Q: The target is sulfur oxidation protein SoxY from Methylocystaceae: MTAVSRRSALGIGAGALALVTVKPAAAQFVRKDGAATLEAIRAFTGGKEAAPGKIVMDIPPLVENGNSAPLKLDVPGLGDGVFVRRIGVFNEKNPLPETVTLHLGPRTAPRVQTRIRLADSQTITAIAELSDGTFHSATADVIVTLAACVEG

The starting nanobody, numbered sequentially, is: QVQLQESGGGLVQPGGSLRLSCAASGRIFSKYNMGWFRQAPGKGREFVASIRVRLDRTDYTDSVKGRFTISRDNAKNTMYLQMNNLKPEDTATYYCARAKQDGVSFYAGSYDHWGQGTQVTVSS

A: Every structure here, and every gain, loss or tie, is a computed estimate rather than a measurement.

Q: In the binder's CDR3, G109 hydrogen-bonds through its backbone to target E49. What does G109E do?

A: It ranks lower, so the starting design remains the baseline. The model cannot place this variant reliably, but putting a glutamate beside E49 could cause repulsion.

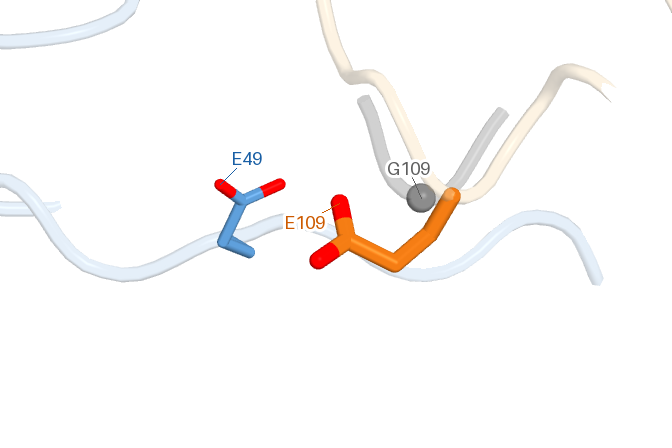
G109E beside target E49, with the old side chain gray, the new one orange and target residues blue. These views use one predicted model apiece and draw its polar contacts as dashes; the text follows the consensus of the predictions, so the two can differ.

Q: CDR3's D102 only grazes target P52, S137 and T139. What about D102G?

A: By the model, it is far more likely to bind, and becomes the baseline. The G102 backbone hydrogen-bonds to target S137. Binder K100 now rests on P52 and Y107 bonds to the target's K48 backbone, though A108 loses its bond to E49. Removing the side chain probably lets the loop settle closer.

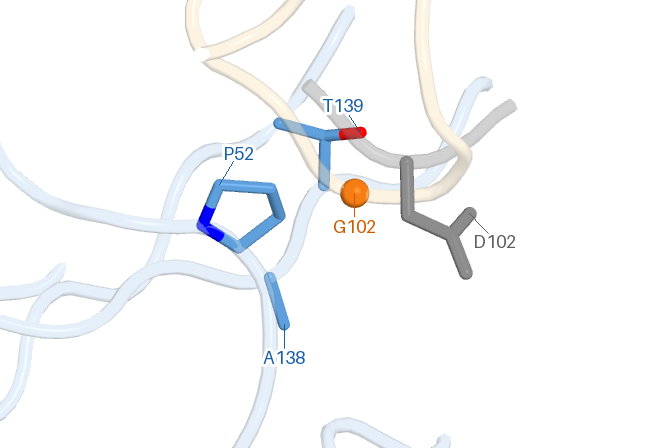
D102G with target P52, A138 and T139.

Q: How about N33S, R52V, G102Y and A108N together? CDR1's N33 has no stable contact and A108 skims target E49. CDR2's R52 salt-bridges target E92 and hydrogen-bonds to T123, while G102 holds S137.

A: This design ranks far lower and is dropped. No dependable pose emerges. Tyrosine may crowd the space glycine freed, but the mutations cannot be judged separately.

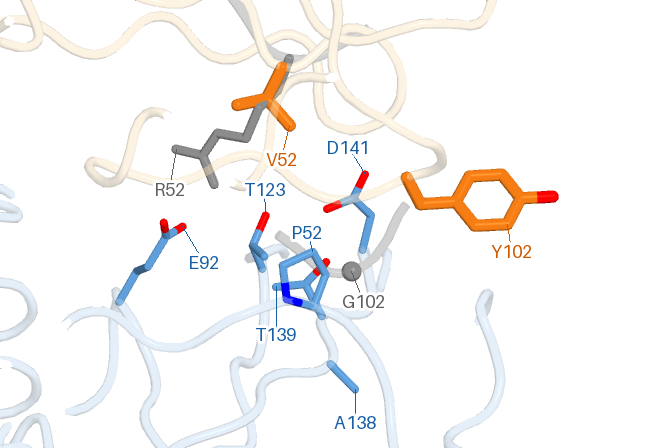
G102Y and R52V laid onto the earlier pose, with target P52, E92, T123 and T139.

Q: And Q101E, where the binder's glutamine brushes target P52?

A: The ranking is about level, so the baseline stays. Glutamate touches P52 just as lightly, which suggests this side chain matters little.

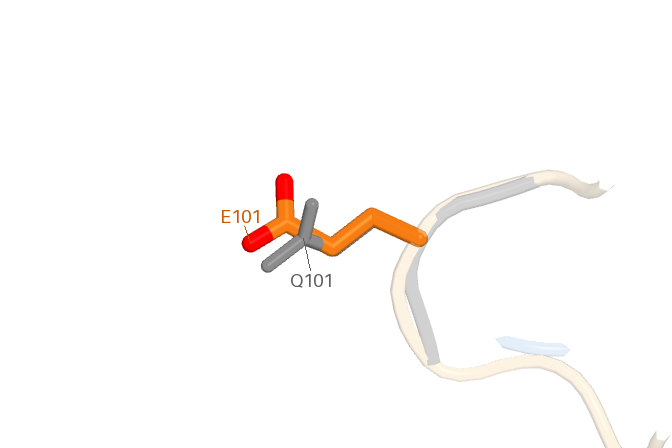
Q101E, with no target residue close enough to draw.

Q: Take V104I, S105K and G109S in CDR3. V104 lightly touches target T125 and S137, S105 has no lasting partner, and G109 now only skims E49 and P52.

A: The trio ranks higher and is carried forward. I104 nestles against target I41, T125, I127 and S137, K105 salt-bridges E92, and S109 hydrogen-bonds to E49. Binder F106 loses I41, and Y107 loses K48. Fuller hydrophobic packing and polar partners for the glutamates may all contribute.

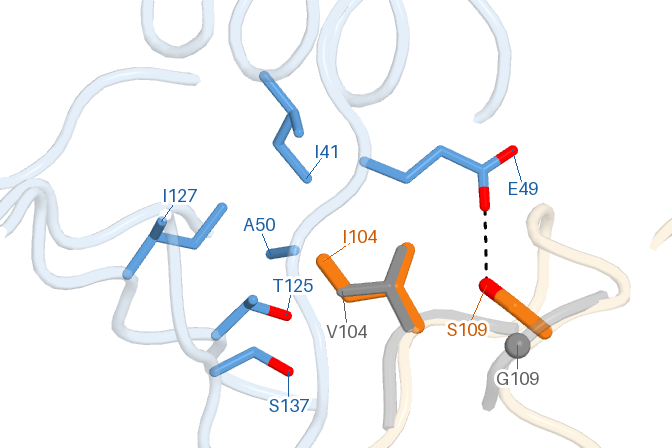
V104I and G109S with target I41, E49, T125, I127 and S137.

Q: What of G103E, I104Y, F106Y and S109A? G103 grazes target P52, S137 and T139, I104 fills the patch around I41, F106 leans on L38, and S109 bonds to E49.

A: Binding is much less likely, by the model, and the baseline holds. The pose is too uncertain to read. Alanine cannot keep serine's side-chain bond, and the larger residues may not fit.

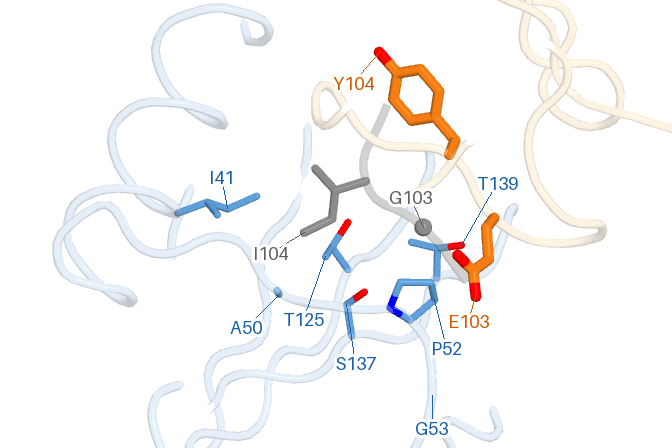
I104Y and G103E laid onto the earlier pose, with target I41, P52, T125 and S137.

Q: Consider R52V, R54V, R57H and G102R. In CDR2, R52 holds target E92 and T123, and R54 bonds to the P61 and D141 backbones and touches I143. R57 salt-bridges D120 and bonds to S121, near the like-charged K93. G102 holds S137.

A: It ranks lower and is set aside. V52 hardly reaches the target, V54 keeps only a touch on D141, and H57 meets K93 and keeps S121 but loses D120. R102 rests on P52 without the S137 bond. Lost polar contacts plausibly outweigh gains elsewhere.

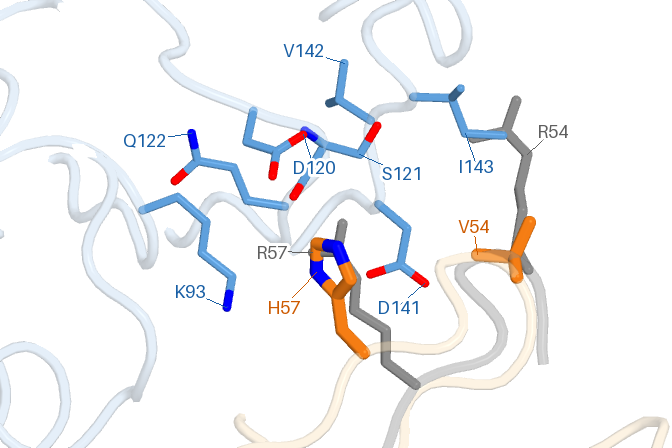
R57H and R54V with target K93, D120, S121, D141 and I143.

Q: What happens with R54I, K100R, G102N and K105S? The old residues engage target P61, D141 and I143 (R54), P52 (K100), S137 (G102) and E92 (K105).

A: The ranking falls steeply, leaving the baseline in place. The model finds no convincing arrangement. Isoleucine cannot supply arginine's hydrogen bonds, nor serine lysine's salt bridge, though neither is tested alone.

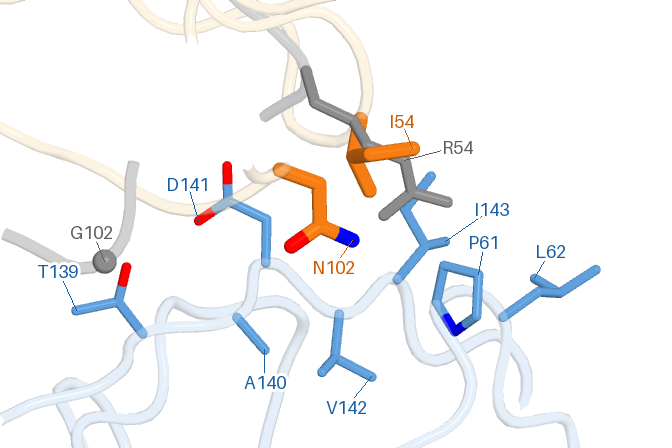
R54I and G102N with target P61, T139, D141 and I143.

Q: And N33I, R57D and G103Y? N33 brushes target D141, R57 engages D120 and S121 beside K93, and G103 skims P52, S137 and T139.

A: This one is less likely to bind, by the model, and is not kept. D57 salt-bridges K93 but sits near the acidic E92, Y103 lies on P52, and I33 has no steady partner. The pose shifts, and binder R54 trades its bonds to the target backbone for a salt bridge with D141. Relieving one repulsion seems to introduce another.

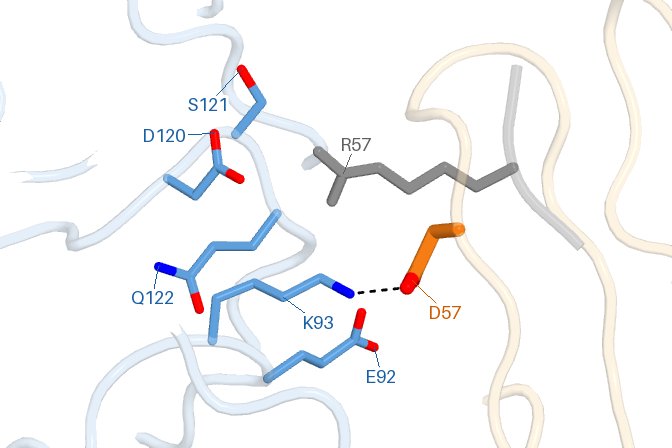
R57D with target E92, K93, D120 and S121.

Q: CDR3's S110 makes only glancing contact with target A50 and P52. How does S110D fare?

A: It ranks far lower, so the baseline is unchanged. Aspartate still just skims the surface, now including A51, so the contacts do not explain the drop. An unpaired charge near target E49 is one possibility.

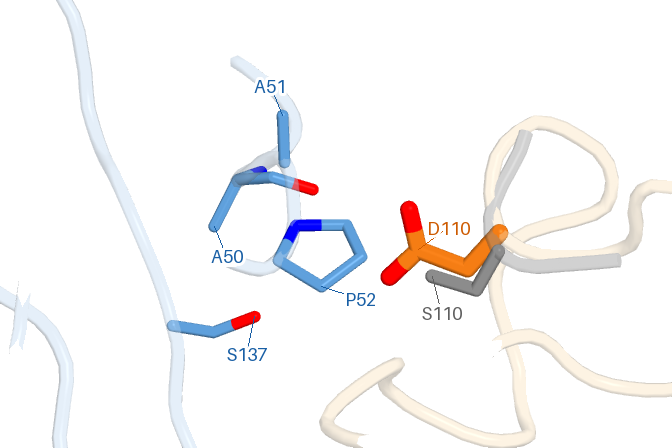
S110D with target A50, A51, P52 and S137.

Q: Suppose CDR3 takes A99L, K100R, Q101E and S110N. A99 has no regular contact, K100 rests on target P52, Q101 brushes it, and S110 grazes A50 and P52.

A: The model makes this more likely to bind, and it becomes the baseline. N110 hydrogen-bonds to the A50 backbone and sits against P52, while the other three behave like their predecessors. Binder R52 switches its salt bridge from E92 to D141. The neutral amide may suit exposed backbone, but the gain belongs to the group.

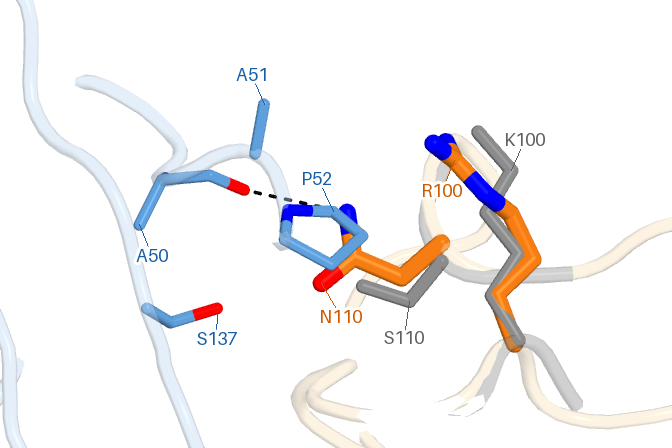
S110N and K100R with target A50, A51, P52 and S137.

Q: What about R52K, E101D, G102R and Y107R? R52 holds target T123 and D141, E101 grazes P52, G102 bonds to S137, and Y107 lies against E49.

A: The design ranks much lower and is discarded. K52 keeps the hydrogen bond and salt bridge, but D101 loses contact, R102 bonds to T139 instead of S137, and R107 leaves E49, just brushing I41. Binder R100 also loses P52, suggesting a displaced CDR3.

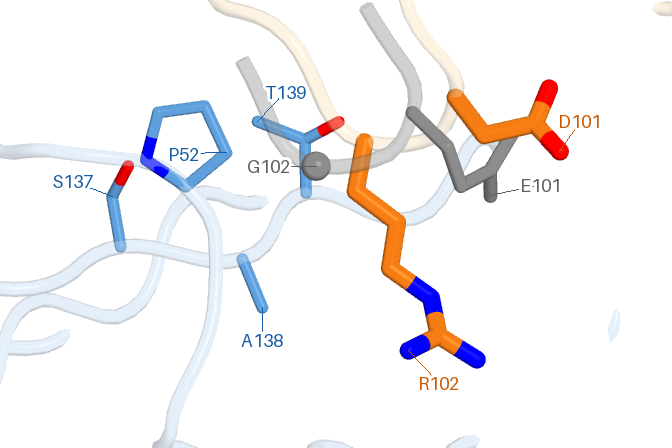
G102R and E101D with target P52, S137, A138 and T139.

Q: And R54S, G102S and I104F? R54 spans target P61, D141 and I143, G102 holds S137, and I104 sits among I41, T125, I127 and S137.

A: By the model, it is far less likely to bind, so the baseline stands. S54 reaches only D141, and S102 touches A138 without bonding to S137. F104 meets L38 and I41 but leaves T125, I127 and S137, perhaps because the ring fits that patch poorly.

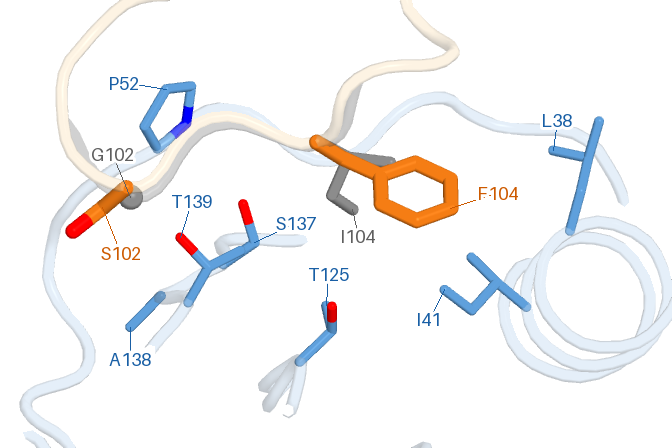
I104F and G102S with target L38, I41, T125, S137 and A138.

Q: R52 hydrogen-bonds to target T123 and salt-bridges D141. What does R52N do alone?

A: It ranks about the same, and the baseline keeps arginine. N52 hydrogen-bonds to D141, as binder N33 now does too. Those bonds may compensate, so a positive charge appears optional here.

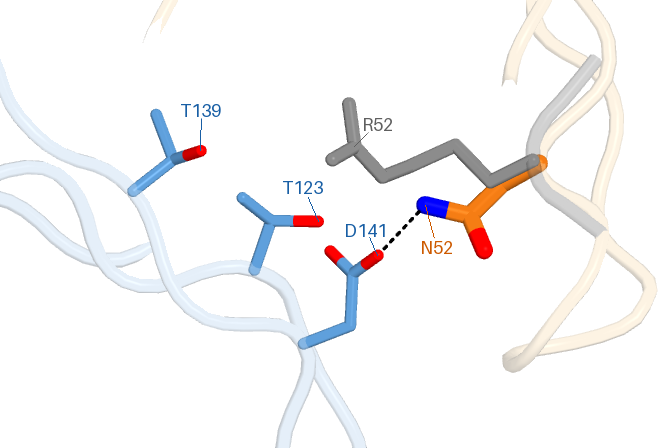
R52N with target T123, T139 and D141.

Q: N110 bonds to the target's A50 backbone and touches P52. What about N110F?

A: It ranks far lower and is not adopted. The ring covers A50, A51 and P52 but cannot make the hydrogen bond, and binder R54 loses I143. Since serine did acceptably without that bond, bulk may also be a problem.

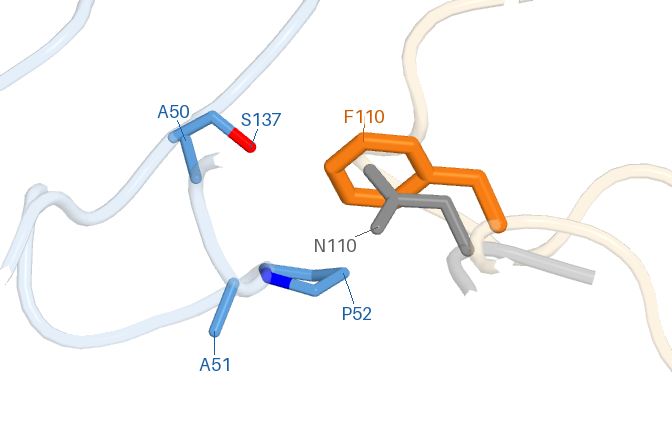
N110F with target A50, A51, P52 and S137.

Q: Which design is best overall?

A: The one carrying A99L, K100R, Q101E, D102G, V104I, S105K, G109S and S110N. It ranks far above the start and has a confidently predicted interface: QVQLQESGGGLVQPGGSLRLSCAASGRIFSKYNMGWFRQAPGKGREFVASIRVRLDRTDYTDSVKGRFTISRDNAKNTMYLQMNNLKPEDTATYYCARLREGGIKFYASNYDHWGQGTQVTVSS

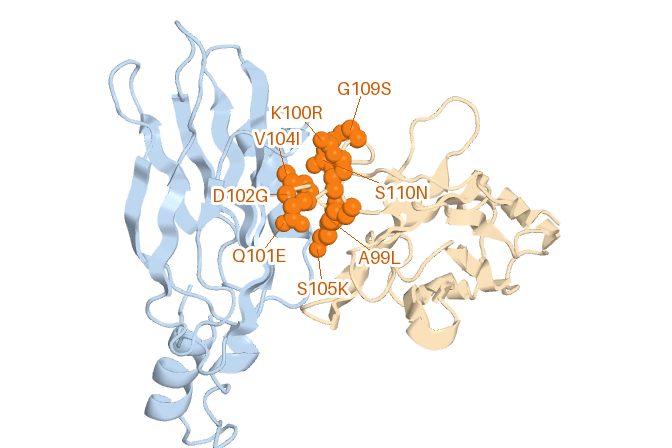
The final complex, with the target pale blue, the binder pale orange and side chains changed from the start as orange spheres.

Q: What does this target want from a binder?

A: In CDR3, the predictions favor glycine at 102, bonding to target S137, and small, neutral polar residues at 109 and 110, facing E49 and the A50 backbone. They also favor I104 in the patch around I41 and I127, K105 opposite E92, and aromatics at 106 and 107 against L38 and E49, though these were only changed in groups.

In CDR2, R54 reaches the target's P61 and D141 backbones, L55 lies along S121 to T123, and R57 bonds to S121. Position 52 accepts arginine or asparagine facing D141.

The clearest things to avoid are acids at 102, 109 or 110 and a bulky ring at 110. Designs that replaced G102, G103, R54 or R57, or put an aromatic at 104, also ranked lower, but always alongside other mutations.